Biochemist: The target is hisactophilin-1, a histidine-rich actin-binding protein from Dictyostelium discoideum: GNRAFKSHHGHFLSAEGEAVKTHHGHHDHHTHFHVENHGGKVALKTHCGKYLSIGDHKQVYLSHHLHGDHSLFHLEHHGGKVSIKGHHHHYISADHHGHVSTKEHHDHDTTFEEIII

The starting binder is this nanobody: EVQLVESGGGLVQPGGSLRLSCAASGFPFDKYEMSWVRQAPGKGLEWVAVILPSGRITDYVDSVKGRFTISRDNAKKSLYLQMNSLRAEDTAVYYCARHNDDGTGTSDLDFDVRGQGTLVTVSS

Backbone model:
Amino acid sequence: GNRAFKSHHGHFLSAEGEAVKTHHGHHDHHTHFHVENHGGKVALKTHCGKYLSIGDHKQVYLSHHLHGDHSLFHLEHHGGKVSIKGHHHHYISADHHGHVSTKEHHDHDTTFEEIII
Amino acid sequence: EVQLVESGGGLVQPGGSLRLSCAASGFPFDKYEMSWVRQAPGKGLEWVAVILPSGRITDYVDSVKGRFTISRDNAKKSLYLQMNSLRAEDTAVYYCARHNDDGTGTSDLDFDVRGQGTLVTVSS
């Protein structure tokens, strides 16, 4: 099913070409991710068919191809919120400037409200 | 005619380096995600590295991270793989691969064009 992810700062993870940012707006197609099941993990696929991935230098990117564990996540639920855990314990993180990156530990920036579409 | 032609393979000792090149022709190279994939003797294909159209975003299989560097020159329609600190397990035929861009891909081995390959042998 489709999901949107709202950061602690009130902004939505949003697809922008090869990159992901957060935007201060209502969710639209750019903020929708389809959850695909992959053997106990999930892939997160944009409307345009690109997979959310964590690559070299902890960069979060979008690619038309699933790159093994680099494009697979665990959605860890905590009290109505969710963390998006990638390979090697990297969590998707969104800061107050709208930048999306990864962190290896939990904090407010790695915690999202999961909105079922 | 779409073509991808790999070169730069050879015999090298463990710990050595090689630089692979891939000459692309017949398509708008700068619009495509490109990968290196490899096939070791008796094994299936393994994705090695990807570089996105802009050239600014790269990713690697964990076993080569920190040792291999993928790059591209969109003006020359060329893809490169700098391989350092080579190990016996890196022995394989290396292929330059173009990924389709229509959003139907579901795997890092889901590509529509690849070259003939170039053999890298790492042996003492």
């Amino acid at each position: 099913g489709n999901r949107a992810f709202k950061s602690h700062h009130g902004h939505f993870l949003s697809a922008e070409g090869e990159a992901v940012k957060t935007h201060h707006g209502h969710h639209d197609h750019h903020t929708h991710f389809h959850v695909e099941n992959h053997g106990g993990k999930v892939a997160l696929k944009t409307h345009c068919g690109k997979y959310l991935s964590i690559g070299d230098h902890k960069q979060v990117y979008l690619s038309h191809h699933l790159h093994g564990d680099h494009s697979l996540f665990h959605l860890e639920h905590h009290g109505g919120k969710v963390s998006i855990k990638g390979h090697h314990h990297h969590y998707i993180s969104a800061d107050h400037h709208g930048h999306v990156s990864t962190k290896e530990h939990h904090d407010h920036d790695t915690t999202f409200e999961e909105i079922i579409i | 005619e779409v073509q991808l032609v790999e070169s730069g393979g050879g015999l090298v000792q463990p710990g050595g380096s090689l630089r692979l090149s891939c000459a692309a022709s017949g398509f708008p190279f700068d619009k495509y995600e490109m990968s290196w994939v490899r096939q070791a003797p008796g094994k299936g294909l393994e994705w090695v590295a990807v570089i996105l159209p802009s050239g600014r975003i790269t990713d690697y299989v964990d076993s080569v991270k920190g040792r291999f560097t993928i790059s591209r020159d969109n003006a020359k329609k060329s893809l490169y793989l700098q391989m350092n600190s080579l190990r016996a397990e890196d022995t394989a035929v290396y292929y330059c691969a173009r990924h389709n861009d229509d959003g139907t891909g579901t795997s890092d081995l889901d590509f529509d064009v690849r070259g003939q390959g170039t053999l890298v042998t790492v042996s003492s």

How does it sit on the target?

Structural biologist: Every structure and binding change here is computed, not measured in the lab. Numbering runs sequentially along each chain, without an antibody scheme.

In the binder's CDR2, Leu52, Ile57 and Asp59 gather around target Tyr61, while Ser54 hydrogen-bonds to target Glu18. Glu33 in CDR1 meets target Ser63, and CDR3 follows the target loop from His65 to His67. The binder's framework joins in, with Trp47 against target His67 and Tyr60 against target Asp56.

Biochemist: Could Pro53→Ser, Ser107→Asp and Asp108→Glu together weaken the interaction?

Structural biologist: Yes, they are predicted to weaken it greatly, so the starting design remains the incumbent, our best so far. Originally, binder Pro53 grazes target Glu18, Ser107 in CDR3 grazes target His65 and Leu66, and its neighbor Asp108 shares a backbone hydrogen bond with that leucine. The variant has no reliable pose, and I cannot single out one substitution.

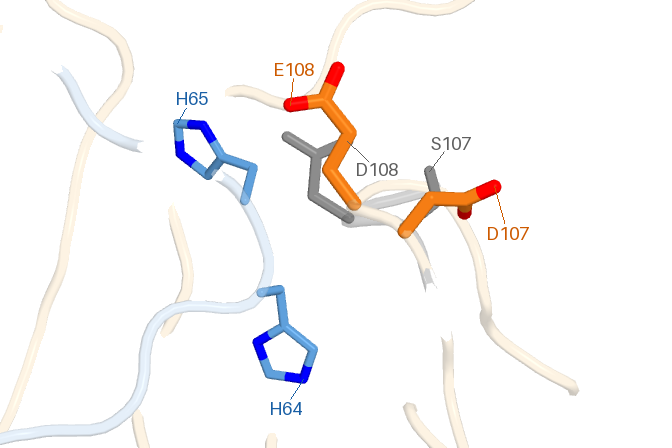
Binder Asp108→Glu and Ser107→Asp with target His64 and His65, showing old side chains in gray, new ones in orange and target residues in blue. In every panel, a dashed line is a polar contact in that particular model; some don't hold up in repeat predictions, and the text doesn't count them.

Biochemist: Would a variant with Leu52→Asn, Asp59→Val and Gly103→His bind less well than the incumbent?

Structural biologist: Yes, far less well, by prediction. Binder Leu52 rests against target Glu18 and Tyr61, binder Asp59 hydrogen-bonds to target Tyr61 and His70, and Gly103 in CDR3 hardly reaches the target. The new arrangement is uncertain. Losing both a nonpolar contact and a hydrogen-bond acceptor around the tyrosine could be costly, but the effects are not separated.

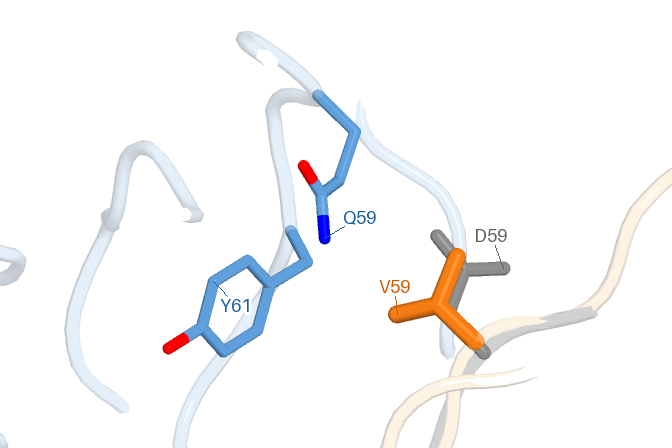
Binder Asp59→Val with target Gln59 and Tyr61.

Biochemist: In terms of binding, is Thr106→Tyr an improvement or a regression?

Structural biologist: Neither; it is modelled on par, and the incumbent stays. This CDR3 threonine brushes target Tyr51 and Leu66, whereas the tyrosine hydrogen-bonds through its backbone to target Lys45. Binder His99 switches its hydrogen bond from target His65 to His64, and binder Asp108 loses its hold on target Leu66 and His67. Gains and losses may cancel.

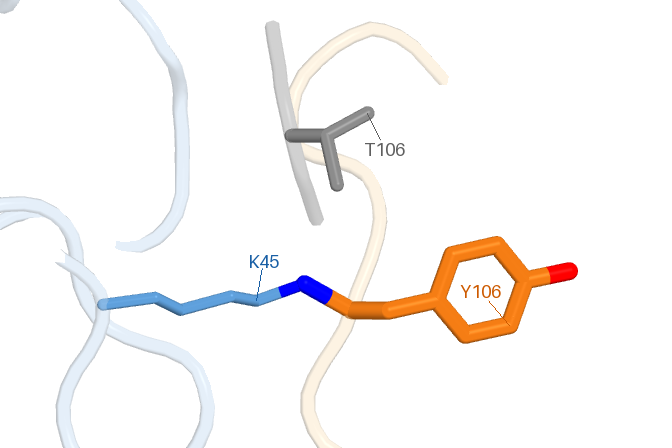
Binder Thr106→Tyr with target Lys45.

Biochemist: Could Thr106→Asp weaken the interaction?

Structural biologist: Yes, weaker binding is expected, so threonine stays. Its light contacts give way to a pose too uncertain to read. Since the much larger tyrosine is tolerated, I suspect charge matters more than size here, although the contacts do not explain it.

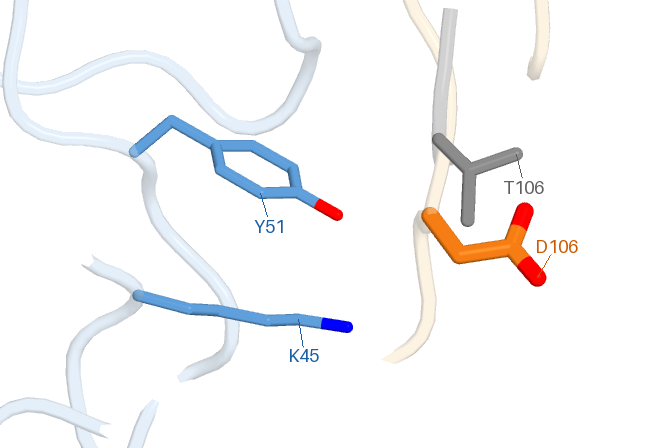
Binder Thr106→Asp with target Lys45 and Tyr51.

Biochemist: Would the Glu33→His variant bind less well than the incumbent?

Structural biologist: Yes, the predicted loss is large. This CDR1 glutamate hydrogen-bonds to target Ser63 and the backbone of target His64. No trustworthy placement emerges with histidine. A carboxylate can accept hydrogen bonds on two closely spaced oxygens, an arrangement that a mostly neutral ring probably cannot reproduce.

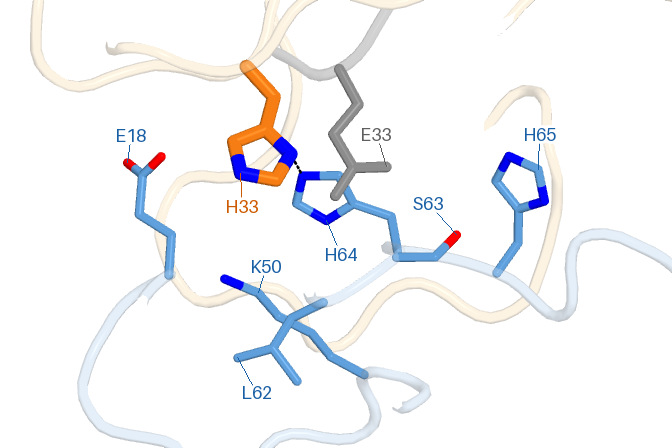
Binder Glu33→His with target Glu18, Lys50 and Leu62 through His65.

Biochemist: Is Glu33→Asp an improvement or a regression?

Structural biologist: A computed regression, though milder than with histidine, so Glu33 is retained. I cannot tell whether the bonds to target Ser63 and His64 survive, because the pose is unreliable. Aspartate keeps the charge but is one methylene shorter, which suggests that both the carboxylate and its reach matter.

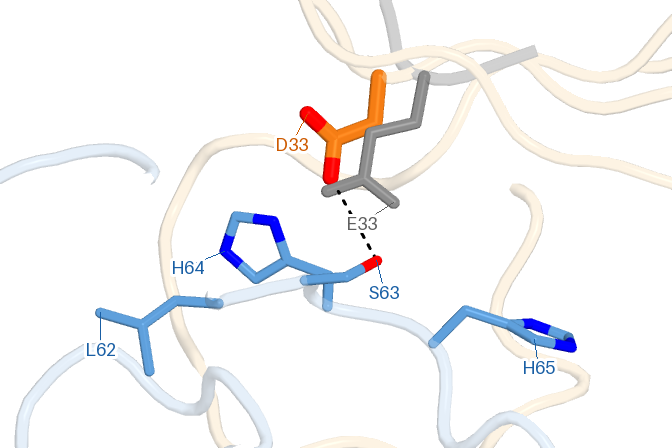
Binder Glu33→Asp with target Leu62, Ser63, His64 and His65.

Biochemist: Could Asp108→Glu alone weaken the interaction?

Structural biologist: Unlikely; predicted binding stays similar, and the incumbent is unchanged. Glutamate preserves the backbone bond with target Leu66 and the contact with target His67, and adds a hydrogen bond to the backbone of target Gly68. Binder Thr58 and Asp59 also gain bonds to target Asp56, yet these additions bring no clear benefit. The earlier triple variant containing Asp108→Glu therefore probably suffers from its other substitutions, or from the combination.

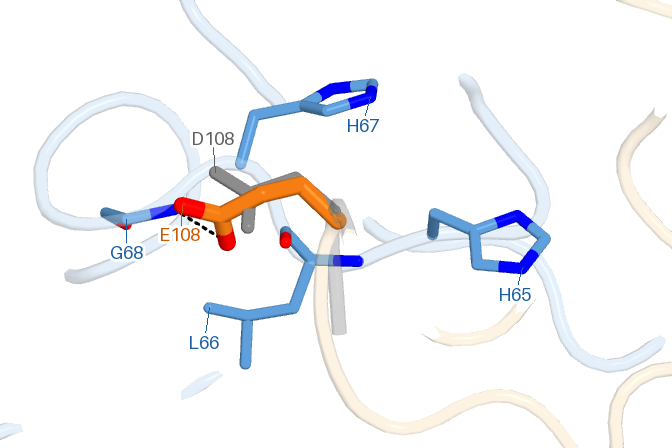
Binder Asp108→Glu with target His65, Leu66, His67 and Gly68.

Biochemist: Would a variant with His99→Ser, Thr104→Asp and Asp108→Asn bind less well?

Structural biologist: No, it is predicted to bind far better, and it becomes the incumbent. All three lie in CDR3. Like the histidine, Ser99 touches and hydrogen-bonds to target His65, but it also lies against target His64. Binder Asp104 skims target Lys45, Gly49 and Tyr51, where threonine has no lasting contact. Binder Asn108 gives up aspartate's backbone bond and only brushes the target loop.

Elsewhere, binder Phe111 settles against target His65, binder Thr58 bonds to target Asp56, and binder Ile57 leaves target Gln59. The small serine may let the surfaces fit more closely, though this variant alone cannot assign credit.

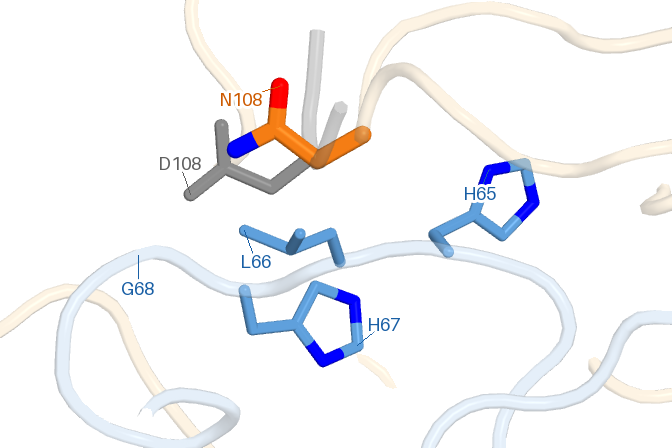
Binder Asp108→Asn with target His65, Leu66, His67 and Gly68.

Biochemist: Is Asp101→Lys an improvement or a regression over this incumbent?

Structural biologist: Neither; computed binding is about level, and it is not adopted. The CDR3 aspartate only grazes target His64, and lysine finds no steady partner. Binder Pro53 and Ile57 gain contacts while Thr58 and Phe111 lose some. Tolerance of a charge reversal suggests that this side chain mostly faces solvent.

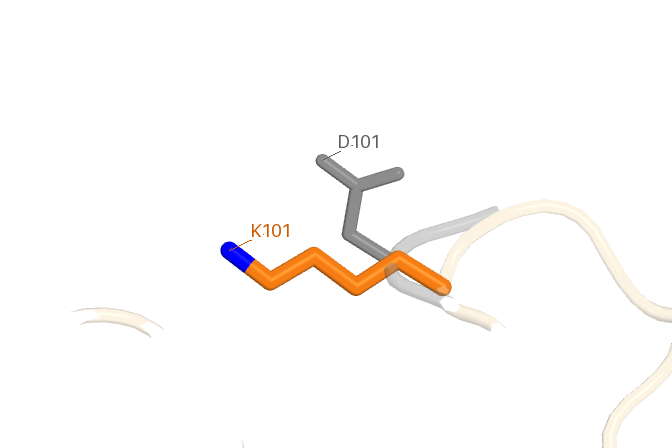
Binder Asp101→Lys, with no target residue close enough to be drawn.

Biochemist: Could Asn108→Glu weaken the interaction?

Structural biologist: Unlikely; it is expected to strengthen it, and this variant becomes the incumbent. Where asparagine only skims the loop, glutamate lies against target Leu66 and hydrogen-bonds through its own backbone to target His65. Its longer chain may offer the leucine more surface. Charge may also contribute, since aspartate and glutamate perform alike in the starting design.

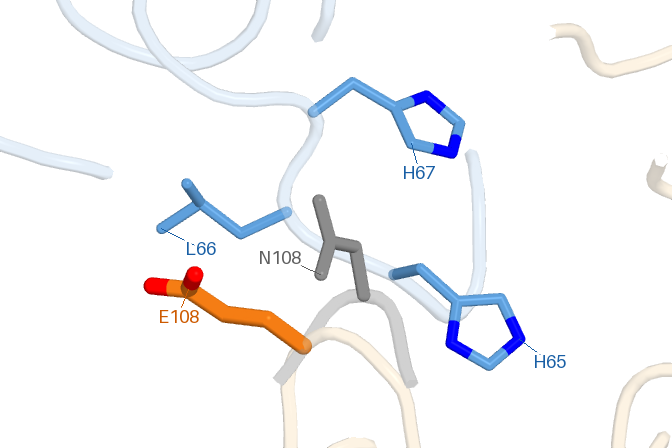
Binder Asn108→Glu with target His65, Leu66 and His67.

Biochemist: Would the Ser99→Tyr variant bind less well than the incumbent?

Structural biologist: Yes, much less well in the prediction, so serine stays. Tyrosine still touches target His65 but loses serine's hydrogen bond to it and the contact with target His64. Despite some gains elsewhere, binder Thr58 lets go of target Asp56, and binder Asp59 of target Gly55. I infer that the bulky ring shifts how the nanobody sits.

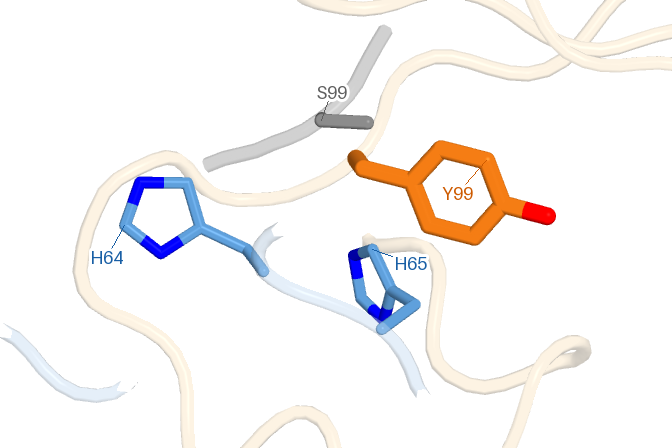
Binder Ser99→Tyr with target His64 and His65.

Biochemist: For binding, is Leu52→Tyr an improvement or a regression?

Structural biologist: A large predicted regression, and leucine is kept. It fits against target Glu18 and Tyr61, whereas the tyrosine variant cannot be placed with confidence. A longer, rigid side chain with a polar tip may not suit that space.

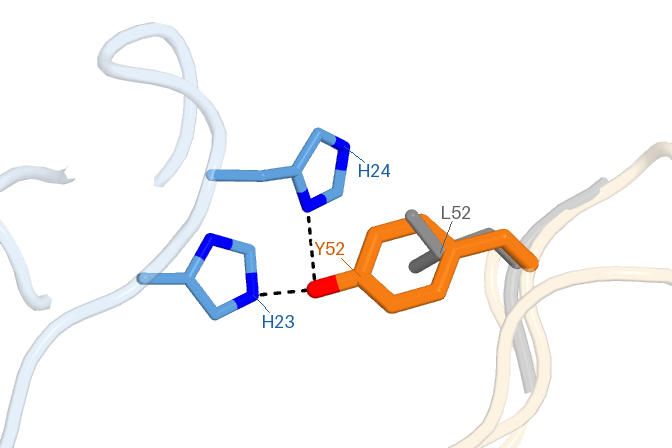
Binder Leu52→Tyr with target His23 and His24.

Biochemist: Could Pro53→Asn, Ser54→Arg and Ile57→Lys weaken the interaction?

Structural biologist: Yes, modelled binding falls sharply, and none is carried forward. In the incumbent's CDR2, Pro53 brushes target Glu18, Ser54 hydrogen-bonds to it, and Ile57 leans on target Tyr61. The variant yields no dependable pose. Positive charges might seem suited to a nearby glutamate, but adding two long side chains while removing proline could disrupt the loop's fit. Their individual effects remain unknown.

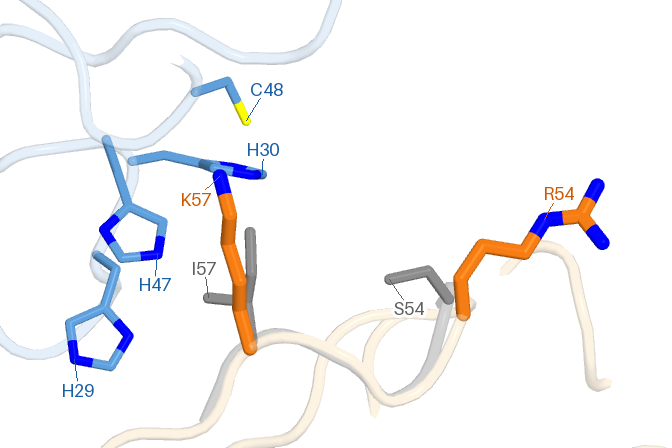
Binder Ile57→Lys and Ser54→Arg with target His29, His30, His47 and Cys48.

Biochemist: Would the Asp104→Thr variant bind less well than the incumbent?

Structural biologist: No, it is predicted to bind slightly better, making it the incumbent and restoring the original residue. Aspartate makes only glancing contact with target Lys45, and threonine has no stable contact, so the interface does not explain this small gain. It does suggest that Asp104 is not what helps the triple variant that introduces it.

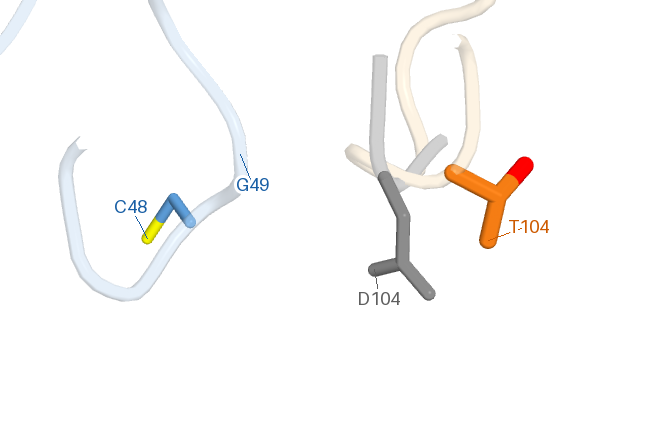
Binder Asp104→Thr with target Cys48 and Gly49.

Biochemist: Is the combination of Leu52→Glu, Asp59→Thr and Asp110→Tyr an improvement or a regression?

Structural biologist: A steep computed regression, so the incumbent holds. Binder Leu52 adjoins target Glu18, binder Asp59 bonds to target Tyr61 and His70, and Asp110 in CDR3 just reaches target His65. The new contacts are unresolved. Glutamate might repel target Glu18, and threonine might fail to replace the carboxylate's bonds, but neither effect is isolated.

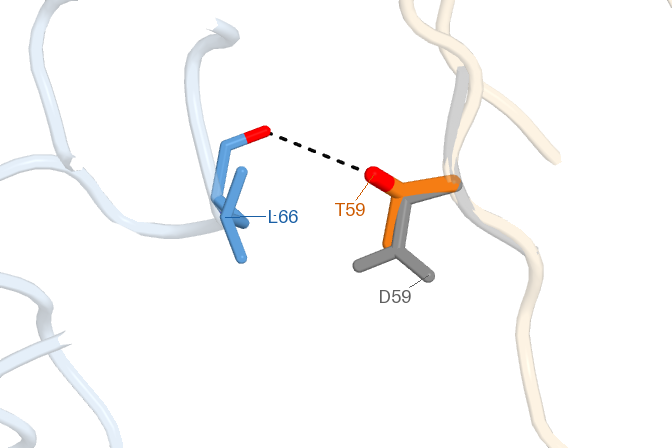
Binder Asp59→Thr with target Leu66.

Biochemist: Could Ser107→Asn weaken the interaction?

Structural biologist: Unlikely; expected binding is similar, and serine stays. Both residues hydrogen-bond to target His65 through their own backbone, which may explain the tolerance. Binder Thr106 gains contacts with target Lys45 and Tyr51, while binder Glu108 slips off target Leu66.

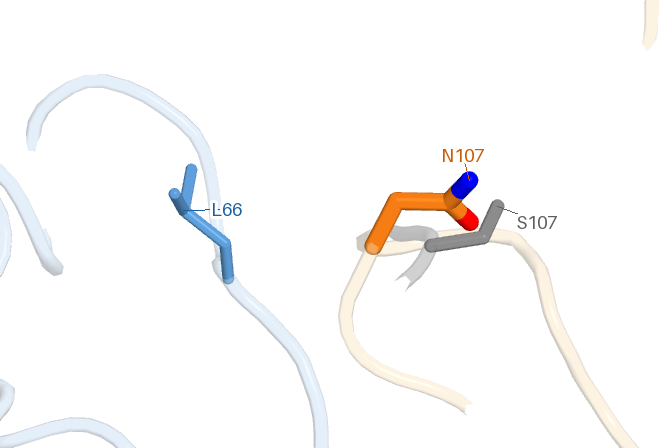
Binder Ser107→Asn with target Leu66.

Biochemist: Which design comes out best overall?

Structural biologist: The incumbent with Thr104 restored: EVQLVESGGGLVQPGGSLRLSCAASGFPFDKYEMSWVRQAPGKGLEWVAVILPSGRITDYVDSVKGRFTISRDNAKKSLYLQMNSLRAEDTAVYYCARSNDDGTGTSELDFDVRGQGTLVTVSS

It differs from the start only by His99→Ser and Asp108→Glu, and is predicted to bind far better, with moderate confidence in its interface. Because Asp108→Glu alone changes little, Ser99 appears to be the decisive difference, at least alongside Glu108.

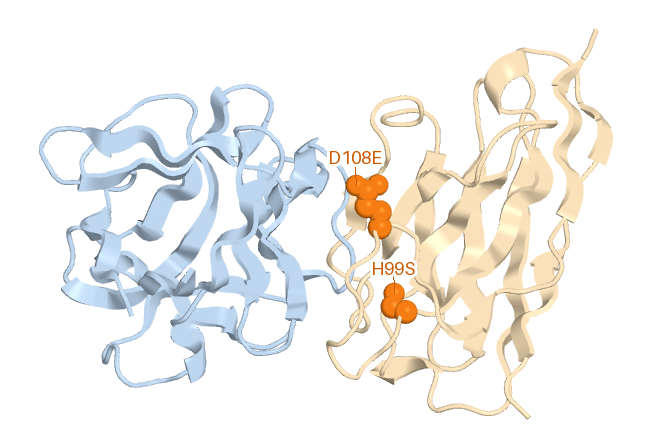
The whole final complex, with the target pale blue, the binder pale orange and the changed side chains, binder Ser99 and Glu108, as orange spheres.

Biochemist: What does this target want from a binder?

Structural biologist: The predictions favor a close fit around two parts of the target, Tyr61 and the stretch from Ser63 to His67. Around the tyrosine, they favor keeping the binder's aliphatic Leu52 and Ile57 and its Asp59 carboxylate, with the small polar Ser54 facing target Glu18. Of these, only Leu52 is changed alone, so the others are less certain.

Along the histidine-rich stretch, they favor a long acidic side chain at binder position 33, a small hydrogen-bonding one at 99, and glutamate over asparagine at 108. Binder Trp47 and Val50 offer nonpolar surface to target His67, as binder Phe111 does to target His65, though no variant probes them.

The substitutions to avoid are tyrosine at binder position 52 or 99, histidine or aspartate at 33, aspartate at 106, and several disruptive changes to CDR2 at once. Binder positions 101 and 107 allow some variation, but extra contacts alone do not reliably improve predicted binding.